Editing a minibinder against Clavibacter glutaminase

The starting design is a 65-residue minibinder that lays two helices against a glutaminase from Clavibacter, possibly just one domain of the enzyme. Every structure and binding outcome here is computed, and none comes from measurement.

Target sequence: MTAPGTGDDDARAAAADLQELLRATVVELRSRRAPEEALAEVRAKRSFGPIKRQPAMVPVGRAWRLGVLLLSADGSLRRTGSITRAVEPTRSQGLDSGVEARKEARRQAVRAFEEGDAVDYDWEPIALDAESLARGSGPLSLRGRELRVQWGPNAHETRPLAAYLADRIEVLGMG

Starting design: MISDDDKVEALFFRPRLSELLGLYAILLRKYAENPGAPAEERRESGAYIDYIRQQILQEIFDYFN

Predicted starting complex, target first:
């Protein structure tokens, strides 16, 4: 049983720390002219009779991809999902069965985005409020007041969020 | 029809590999430059570095399989 109010104070402080950290990260990424990627939702189309329609990618914004995180300029945060690129398939065909599936994803992206865009989809929004952080919010968790991010498949595989973001900013700035 | 040049180009279409290599280099440098850090911190950093190395190997493996 935790002391009343102590966990709430840590979570509120962490939520404020998170807002400031994300804002500072946005400023730094803009200062470095770091490349953004396109965000998409994959939406099933309504069936008409027995004919099944293929899903389509719908643009919903842009974000910097920071490993397991997608950060938008407005400060919203998402957990990275799948990535494709809006590039017309080459004339080289059929190296293996996976190549054809990847070509279809690229073709969907070309229809909805500019050629060359990296497109992120199947991402998940991350709630940034104190209550969500206290329970664990996507890859984010708290160690007391310290913000941590899960980088691996196991729950203990975490790193201080500030250090994680600093390294990712440096990687993007290398391009 | 399938040339060696086409196979090499396909490997370099994997932007995740380039990202991981850059990160790995940064993490190794910082780890080496901070040998006096607390043991727990070094262990956590080492685990992260090991994970990034595994992701690099997985990207290469996936390309050939």
């Amino acid at each position: 049983m935790t002391a009343p109010g102590t966990g709430d104070d840590d979570a509120r402080a962490a939520a404020a720390d998170l807002q400031e950290l994300l804002r500072a990260t946005v400023v730094e990424l803009r200062s470095r002219r770091a490349p953004e990627e396109a965000l998409a939702e994959v939406r099933a189309k309504r069936s008409f009779g027995p004919i099944k329609r293929q899903p389509a990618m719908v643009p919903v914004g842009r974000a910097w991809r920071l490993g397991v995180l997608l950060l938008s300029a407005d400060g919203s945060l998402r957990r990275t999902g799948s990535i494709t690129r809006a590039v017309e398939p080459t004339r080289s065909q059929g190296l293996d069965s996976g190549v054809e599936a990847r070509k279809e994803a690229r073709r969907q992206a070309v229809r909805a985005f500019e050629e060359g865009d990296a497109v992120d989809y199947d991402w998940e929004p991350i709630a940034l409020d104190a209550e969500s952080l206290a329970r664990g919010s996507g890859p984010l968790s708290l160690r007391g007041r310290e913000l941590r991010v899960q980088w691996g498949p196991n729950a203990h595989e975490t790193r201080p969020l500030a250090a994680y973001l600093a390294d990712r900013i440096e990687v993007l700035g290398m391009g | 029809m399938i040339s060696d040049d086409d196979k090499v180009e396909a490997l370099f279409f994997r932007p995740r590999l380039s990202e991981l290599l850059g990160l790995y280099a940064i993490l190794l440098r910082k780890y080496a430059e901070n040998p006096g850090a607390p043991a727990e911190e070094r262990r956590e950093s080492g685990a992260y570095i090991d994970y990034i190395r595994q992701q690099i190997l997985q990207e290469i493996f996936d390309y050939f399989n």

The binder's first helix runs along the target helix bearing Asp167, Glu170, Val171 and Met174. Its second helix rests against the target's Trp151 and nearby arginines. Each variant is built on, and compared with, the best design so far, called the template. All edits are in the binder.

1. Problem: Glu9, in the first helix, has no steady contact with the target. Would Glu9→Ala hurt predicted binding? Solution: No, it should help, actually, and this variant becomes the template. Ala9 makes no lasting contact either, so the interface does not explain the gain. Alanine may simply favor the helix.

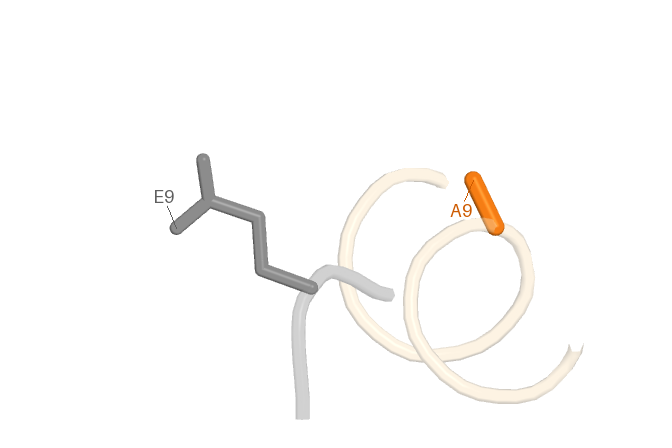
Glu9→Ala, with the old binder laid onto the new pose and no target residue near enough to draw; close-ups show old side chains gray, new ones orange and target residues blue. In every panel, a dashed line is a polar contact in that particular model; the text counts only contacts that most of the models share.

2. Problem: Glu44, in the second helix, forms salt bridges with the target's Arg143 and Arg148. Is Glu44→Lys expected to be affinity-enhancing or affinity-reducing? Solution: Expected to be strongly reducing. Lys44 puts a positive charge near Arg143, and the binder's Ala47 loses the target's Trp151. Trading attraction for repulsion probably loosens this helix.

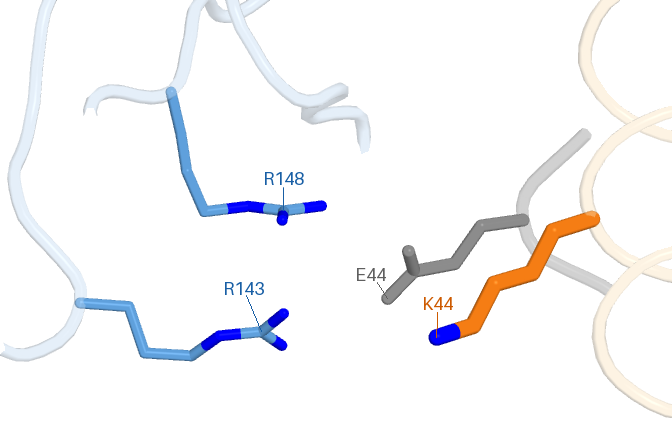
Glu44→Lys beside target Arg143 and Arg148.

3. Problem: In the first helix, Glu19 pairs with the target's Arg65 and Arg168, while Gly22 grazes its Val171 and Met174. Which direction does predicted binding move with Glu19→Asn and Gly22→Thr? Solution: Nowhere; it stays about flat. The salt bridges go, but Asn19 rests on Val171, and Thr22 on Val171 and Met174. Added packing may offset the lost pairing.

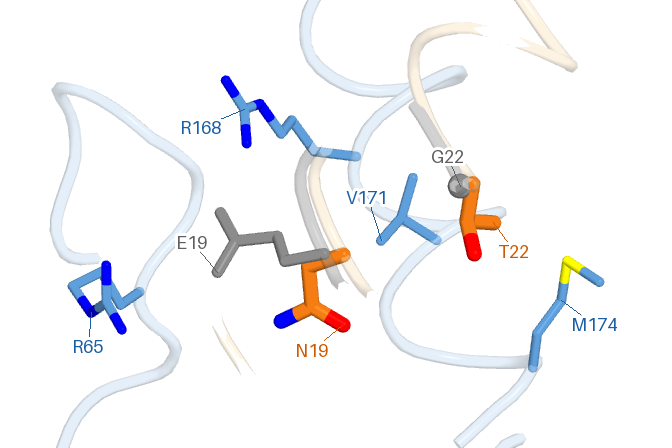
Glu19→Asn and Gly22→Thr with target Arg65, Arg168, Val171 and Met174.

4. Problem: Gly22 has no side chain to offer the target's Val171 and Met174. Would Gly22→Ile alone hurt predicted binding? Solution: No, likely no real effect, and the template keeps glycine. Ile22 does settle against these hydrophobic residues, but the extra contact apparently adds little.

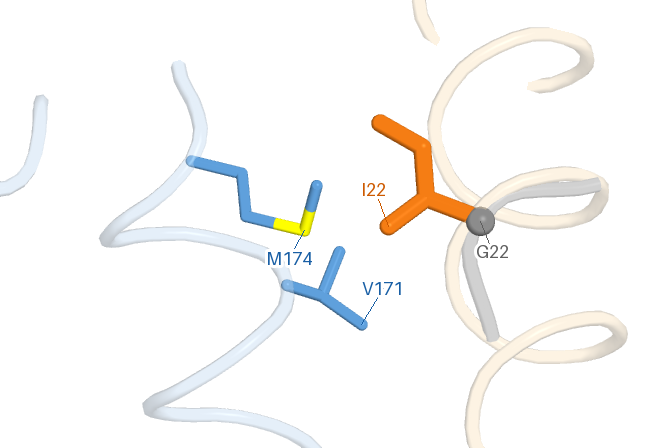
Gly22→Ile near target Val171 and Met174.

5. Problem: Leu23, in the first helix, sits against the target's Val171. Is Leu23→Gly expected to enhance or reduce affinity? Solution: Expected to reduce it sharply. Gly23 hardly reaches Val171. Removing the side chain probably leaves a hydrophobic gap, and glycine may also weaken the helix.

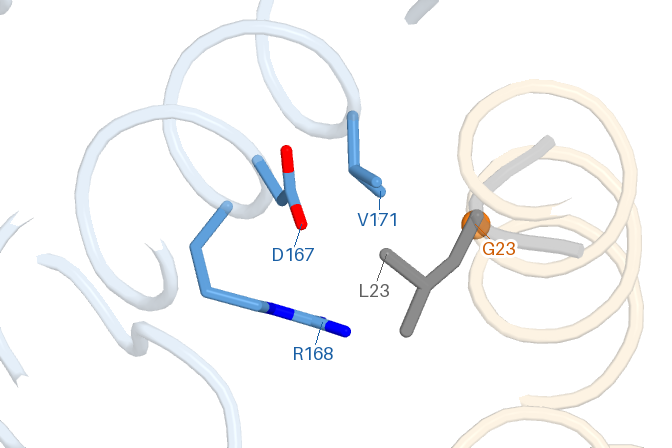
Leu23→Gly with target Asp167, Arg168 and Val171.

6. Problem: Ile26, a turn further along, lies across the target's Glu170, Val171 and Met174. Which way does predicted binding move with Ile26→Ala? Solution: Downward. Ala26 only brushes Glu170. The binder's Leu23 picks up the target's Asp167 and Arg168, but that seems not to replace the lost hydrophobic cover.

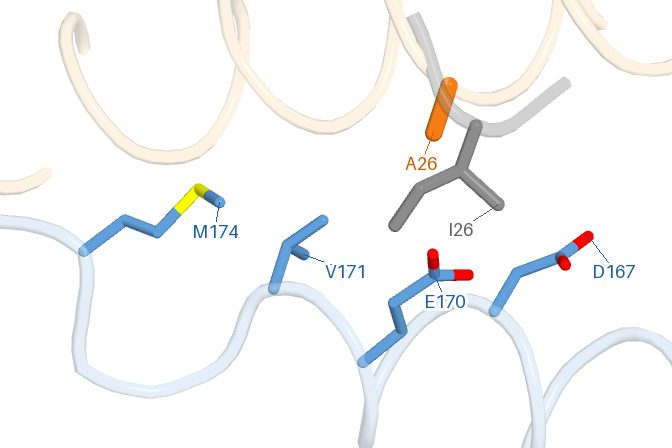
Ile26→Ala facing target Glu170, Val171 and Met174.

7. Problem: In the second helix, Ser45 hydrogen-bonds to the target's Arg159, and Tyr48 nestles against its Trp151, Arg159 and Tyr164. Would Ser45→Pro with Tyr48→Gln hurt binding? Solution: Yes, it's predicted to hurt badly. No reliable bound arrangement emerges. Proline can disrupt a helix and glutamine lacks the aromatic ring, so either could be responsible.

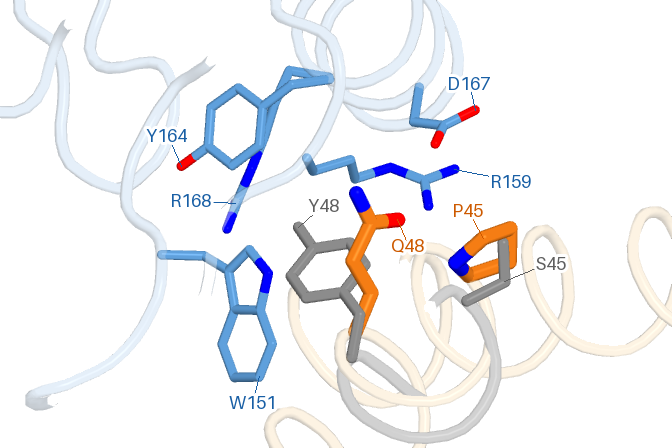
Ser45→Pro and Tyr48→Gln, laid onto the template's pose, near target Trp151, Arg159 and Tyr164.

8. Problem: Glu19 pairs with the target's Arg65 and Arg168, and Glu40, in the second helix, with its Arg143. Are Glu19→Asp and Glu40→Ser together expected to enhance or reduce affinity? Solution: Expected to reduce it. Asp19 keeps its partners, but Ser40 holds nothing steadily. The binder's Phe13 gains a backbone hydrogen bond to target Arg85, and Pro15 meets target Ile83. The lost Arg143 pairing is a plausible cause, though the shorter acid at 19 may contribute.

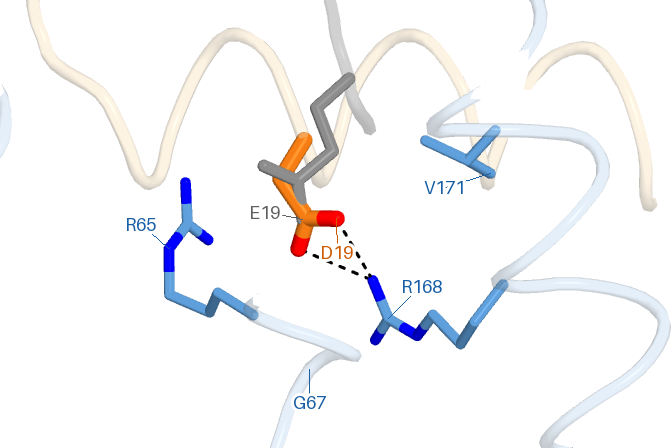
Glu19→Asp with target Arg65, Arg168 and Val171.

9. Problem: Lys30, in the first helix, forms salt bridges with the target's Asp167 and Glu170. Which direction does predicted binding move with Lys30→Leu? Solution: Steeply downward. Leu30 merely grazes Asp167, and the binder's Arg29 also loses Glu170, although Glu19 gains contact with target Val171. This acidic patch probably needs a positive partner.

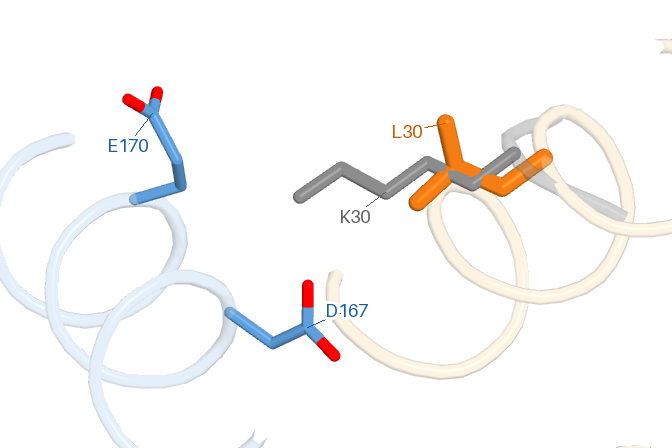
Lys30→Leu opposite target Asp167 and Glu170.

10. Problem: Leu23 rests on the target's Val171. Would Leu23→Phe hurt binding? Solution: Yes, it's predicted to hurt a great deal. The variant has no dependable docked position. Phenylalanine is also hydrophobic, but its rigid ring may not fit leucine's space.

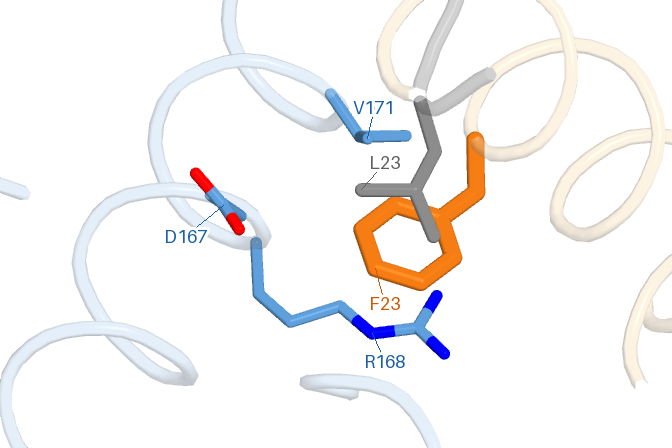
Leu23→Phe with target Asp167, Arg168 and Val171.

11. Problem: At that same contact with the target's Val171, is Leu23→Trp expected to be affinity-enhancing or affinity-reducing? Solution: Expected to be strongly reducing. Trp23 reaches target Tyr164, Arg168 and Val171, and the binder's Phe12 gains target Arg85 and Val87. In the second helix, however, Glu44 loses its salt bridges and Ala47 leaves target Trp151. The bulky ring seems to lever that helix away.

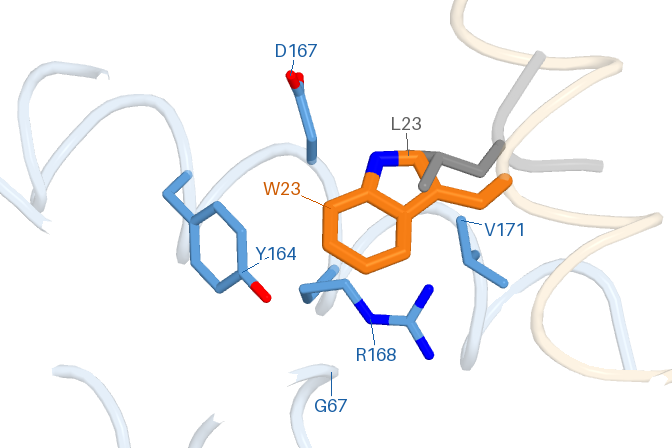
Leu23→Trp among target Tyr164, Arg168 and Val171.

12. Problem: Glu19 pairs with the target's Arg65 and Arg168, and Tyr48 lies against its Trp151, Arg159 and Tyr164. Where does predicted binding move with Glu19→Lys and Tyr48→Phe? Solution: Far downward, and the binder cannot be placed with confidence. Lysine would face positive arginines, a likely penalty, but the loss of tyrosine's hydroxyl may matter too.

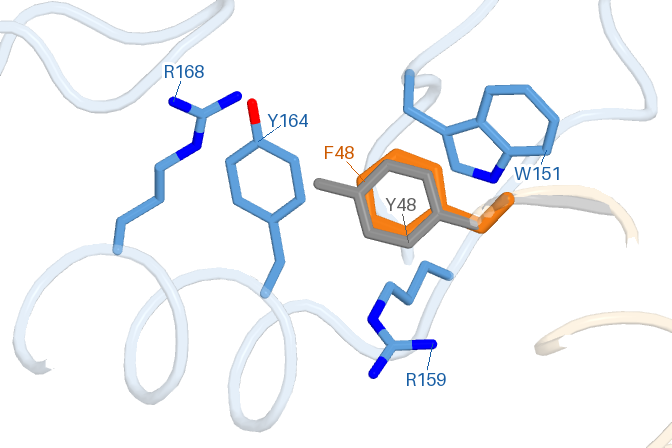
Tyr48→Phe, laid onto the template's pose, near target Trp151, Arg159 and Tyr164.

13. Problem: Pro15, in the first helix, only skims Arg85 on a target strand. Would Pro15→Glu hurt predicted binding? Solution: No, it should help, and this variant becomes the template, keeping Ala9. Glu15 forms a salt bridge with Arg85, while the binder's Asp5 gains packing and hydrogen bonds with target Thr90. The new charge pair probably helps, and removing proline may steady the helix.

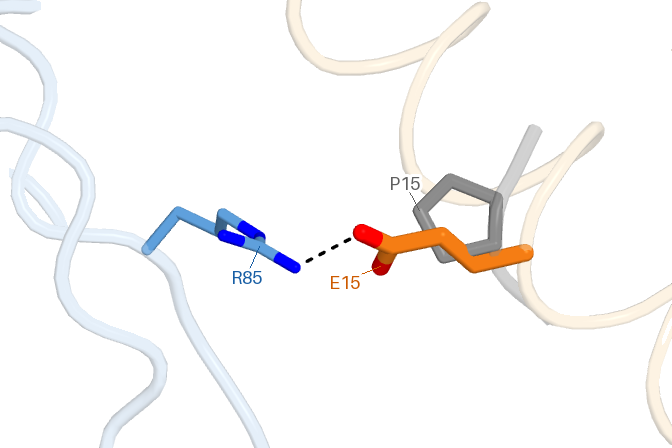
Pro15→Glu beside target Arg85.

14. Problem: Asp4, early in the first helix, brushes the target's Glu88 and Arg106, and Glu44 pairs with its Arg143 and Arg148. Are Asp4→Gln and Glu44→Trp expected to enhance or reduce affinity? Solution: Expected to reduce it. Gln4 rests on target Val87, and Trp44 on target Arg159 and Pro160. This packing probably fails to repay the lost salt bridges, though the edits' effects cannot be separated.

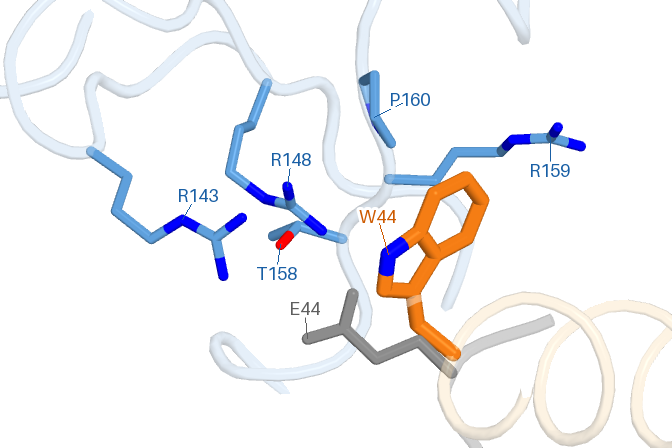
Glu44→Trp with target Arg143, Arg148, Arg159 and Pro160.

15. Problem: Ile26 covers the target's Glu170, Val171 and Met174, and Tyr48 its Trp151, Arg159 and Tyr164. Which direction does predicted binding move with Ile26→Lys and Tyr48→Ser? Solution: Sharply downward, with no trustworthy model of the complex. Each helix gives up a hydrophobic contact surface, and either loss could account for the drop.

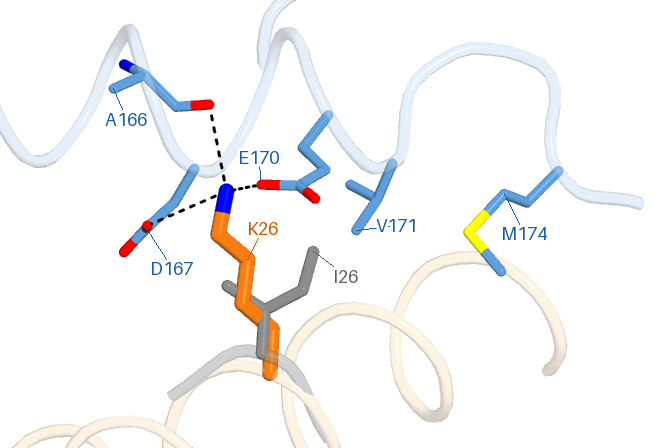
Ile26→Lys near target Glu170, Val171 and Met174.

16. Problem: Glu19 pairs with the target's Arg65 and Arg168, and Glu44 with its Arg143 and Arg148. Would Glu19→Ala with Glu44→Ile hurt binding? Solution: Yes, it's predicted to hurt severely. Ala19 just skims target Val171, and Ile44 makes only glancing contact with target Arg148, Thr158 and Arg159. Leaving these arginines without their acids is the likely cost, though neither edit is tested alone.

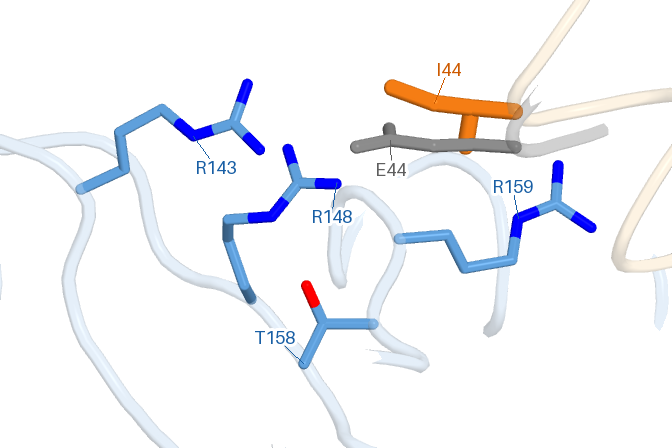
Glu44→Ile with target Arg143, Arg148, Thr158 and Arg159.

17. Problem: Asp5 rests on and hydrogen-bonds to the target's Thr90 and pairs with its Lys103 and Arg106, while Lys30 pairs with its Asp167 and Glu170. Are Asp5→Gln and Lys30→Arg expected to enhance or reduce affinity? Solution: Expected to reduce it. Arg30 keeps the salt bridges, but Gln5 only grazes the old partners and target Val99, and the binder's Tyr51 loses target Pro153. The contacts point toward position 5 without clearing the arginine.

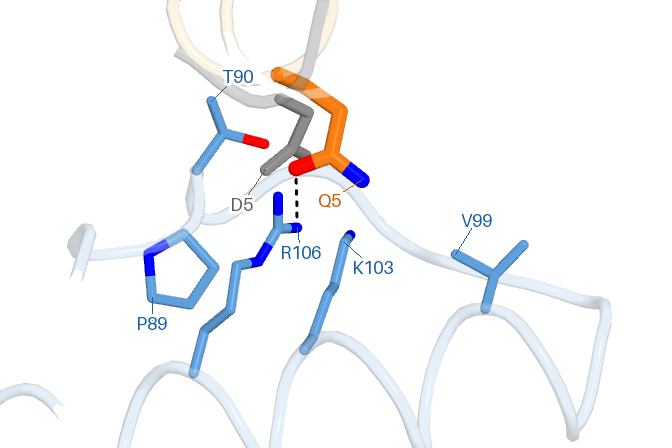
Asp5→Gln near target Thr90, Lys103 and Arg106.

18. Problem: In the first helix, Asp4 lightly touches the target's Glu88 and Arg106, and Phe12 leans on its Thr84 and Arg85. Which way does predicted binding move with Asp4→Ser and Phe12→Met? Solution: Upward, and this variant becomes the template. Ser4 hydrogen-bonds to Glu88's backbone, Met12 stays on Arg85, and the binder's Val8 joins it there. Removing an acid near Glu88 may help, as may methionine's flexibility, but the credit cannot be divided.

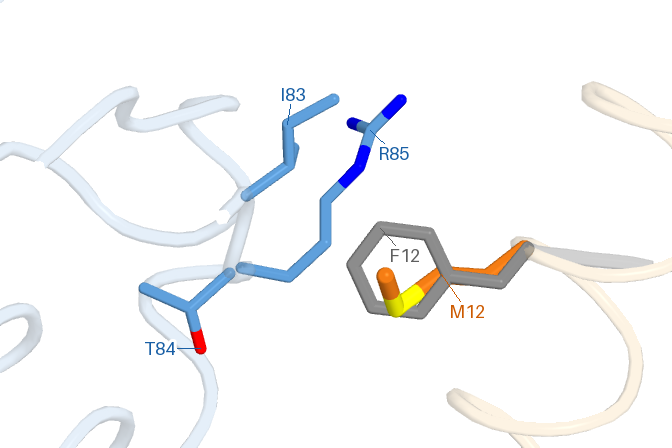
Phe12→Met with target Ile83, Thr84 and Arg85.

That last variant is the best overall, carrying Asp4→Ser, Glu9→Ala, Phe12→Met and Pro15→Glu. It is predicted to bind far better than the starting design, with a confidently modelled interface.

Final design: MISSDDKVAALMFRERLSELLGLYAILLRKYAENPGAPAEERRESGAYIDYIRQQILQEIFDYFN

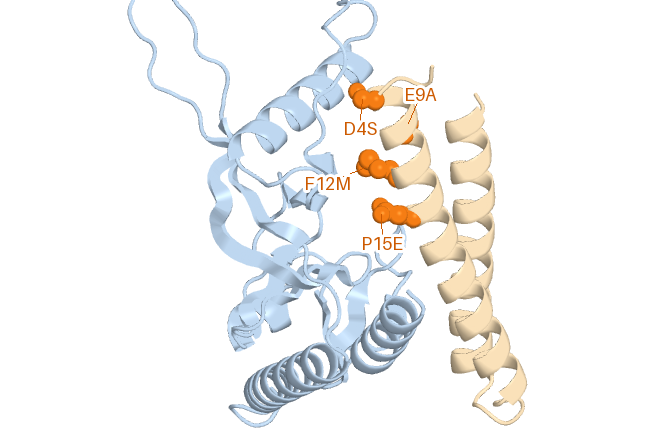
The final complex, with the target pale blue, the binder pale orange and side chains that differ from the start as orange spheres.

Against this target, the predictions favor a well-fitted hydrophobic center surrounded by matched charges. Binder Leu23 and Ile26 carry the center at target Val171. Shrinking either is unfavorable, as are the aromatic rings tried at 23, while filling position 22 brings no clear gain. Binder Ala47, Tyr48 and Tyr51 cover target Trp151, and tyrosine is the safer choice at 48, although it is never edited alone.

Around that center, the predictions favor a positive side chain at binder position 30, facing target Asp167 and Glu170, and acids at 44 and 15, facing target Arg143 and Arg148, and Arg85, respectively. Asp5 and Glu40 look worth keeping on weaker evidence, and Glu19 appears replaceable when Asn19 comes with Thr22. Alanine is preferred at 9, and Ser4 with Met12 as a pair. The things to avoid are positive charge against the target's arginines, greasy replacements for paired charges, and bulk that gains contact on one helix while dislodging the other.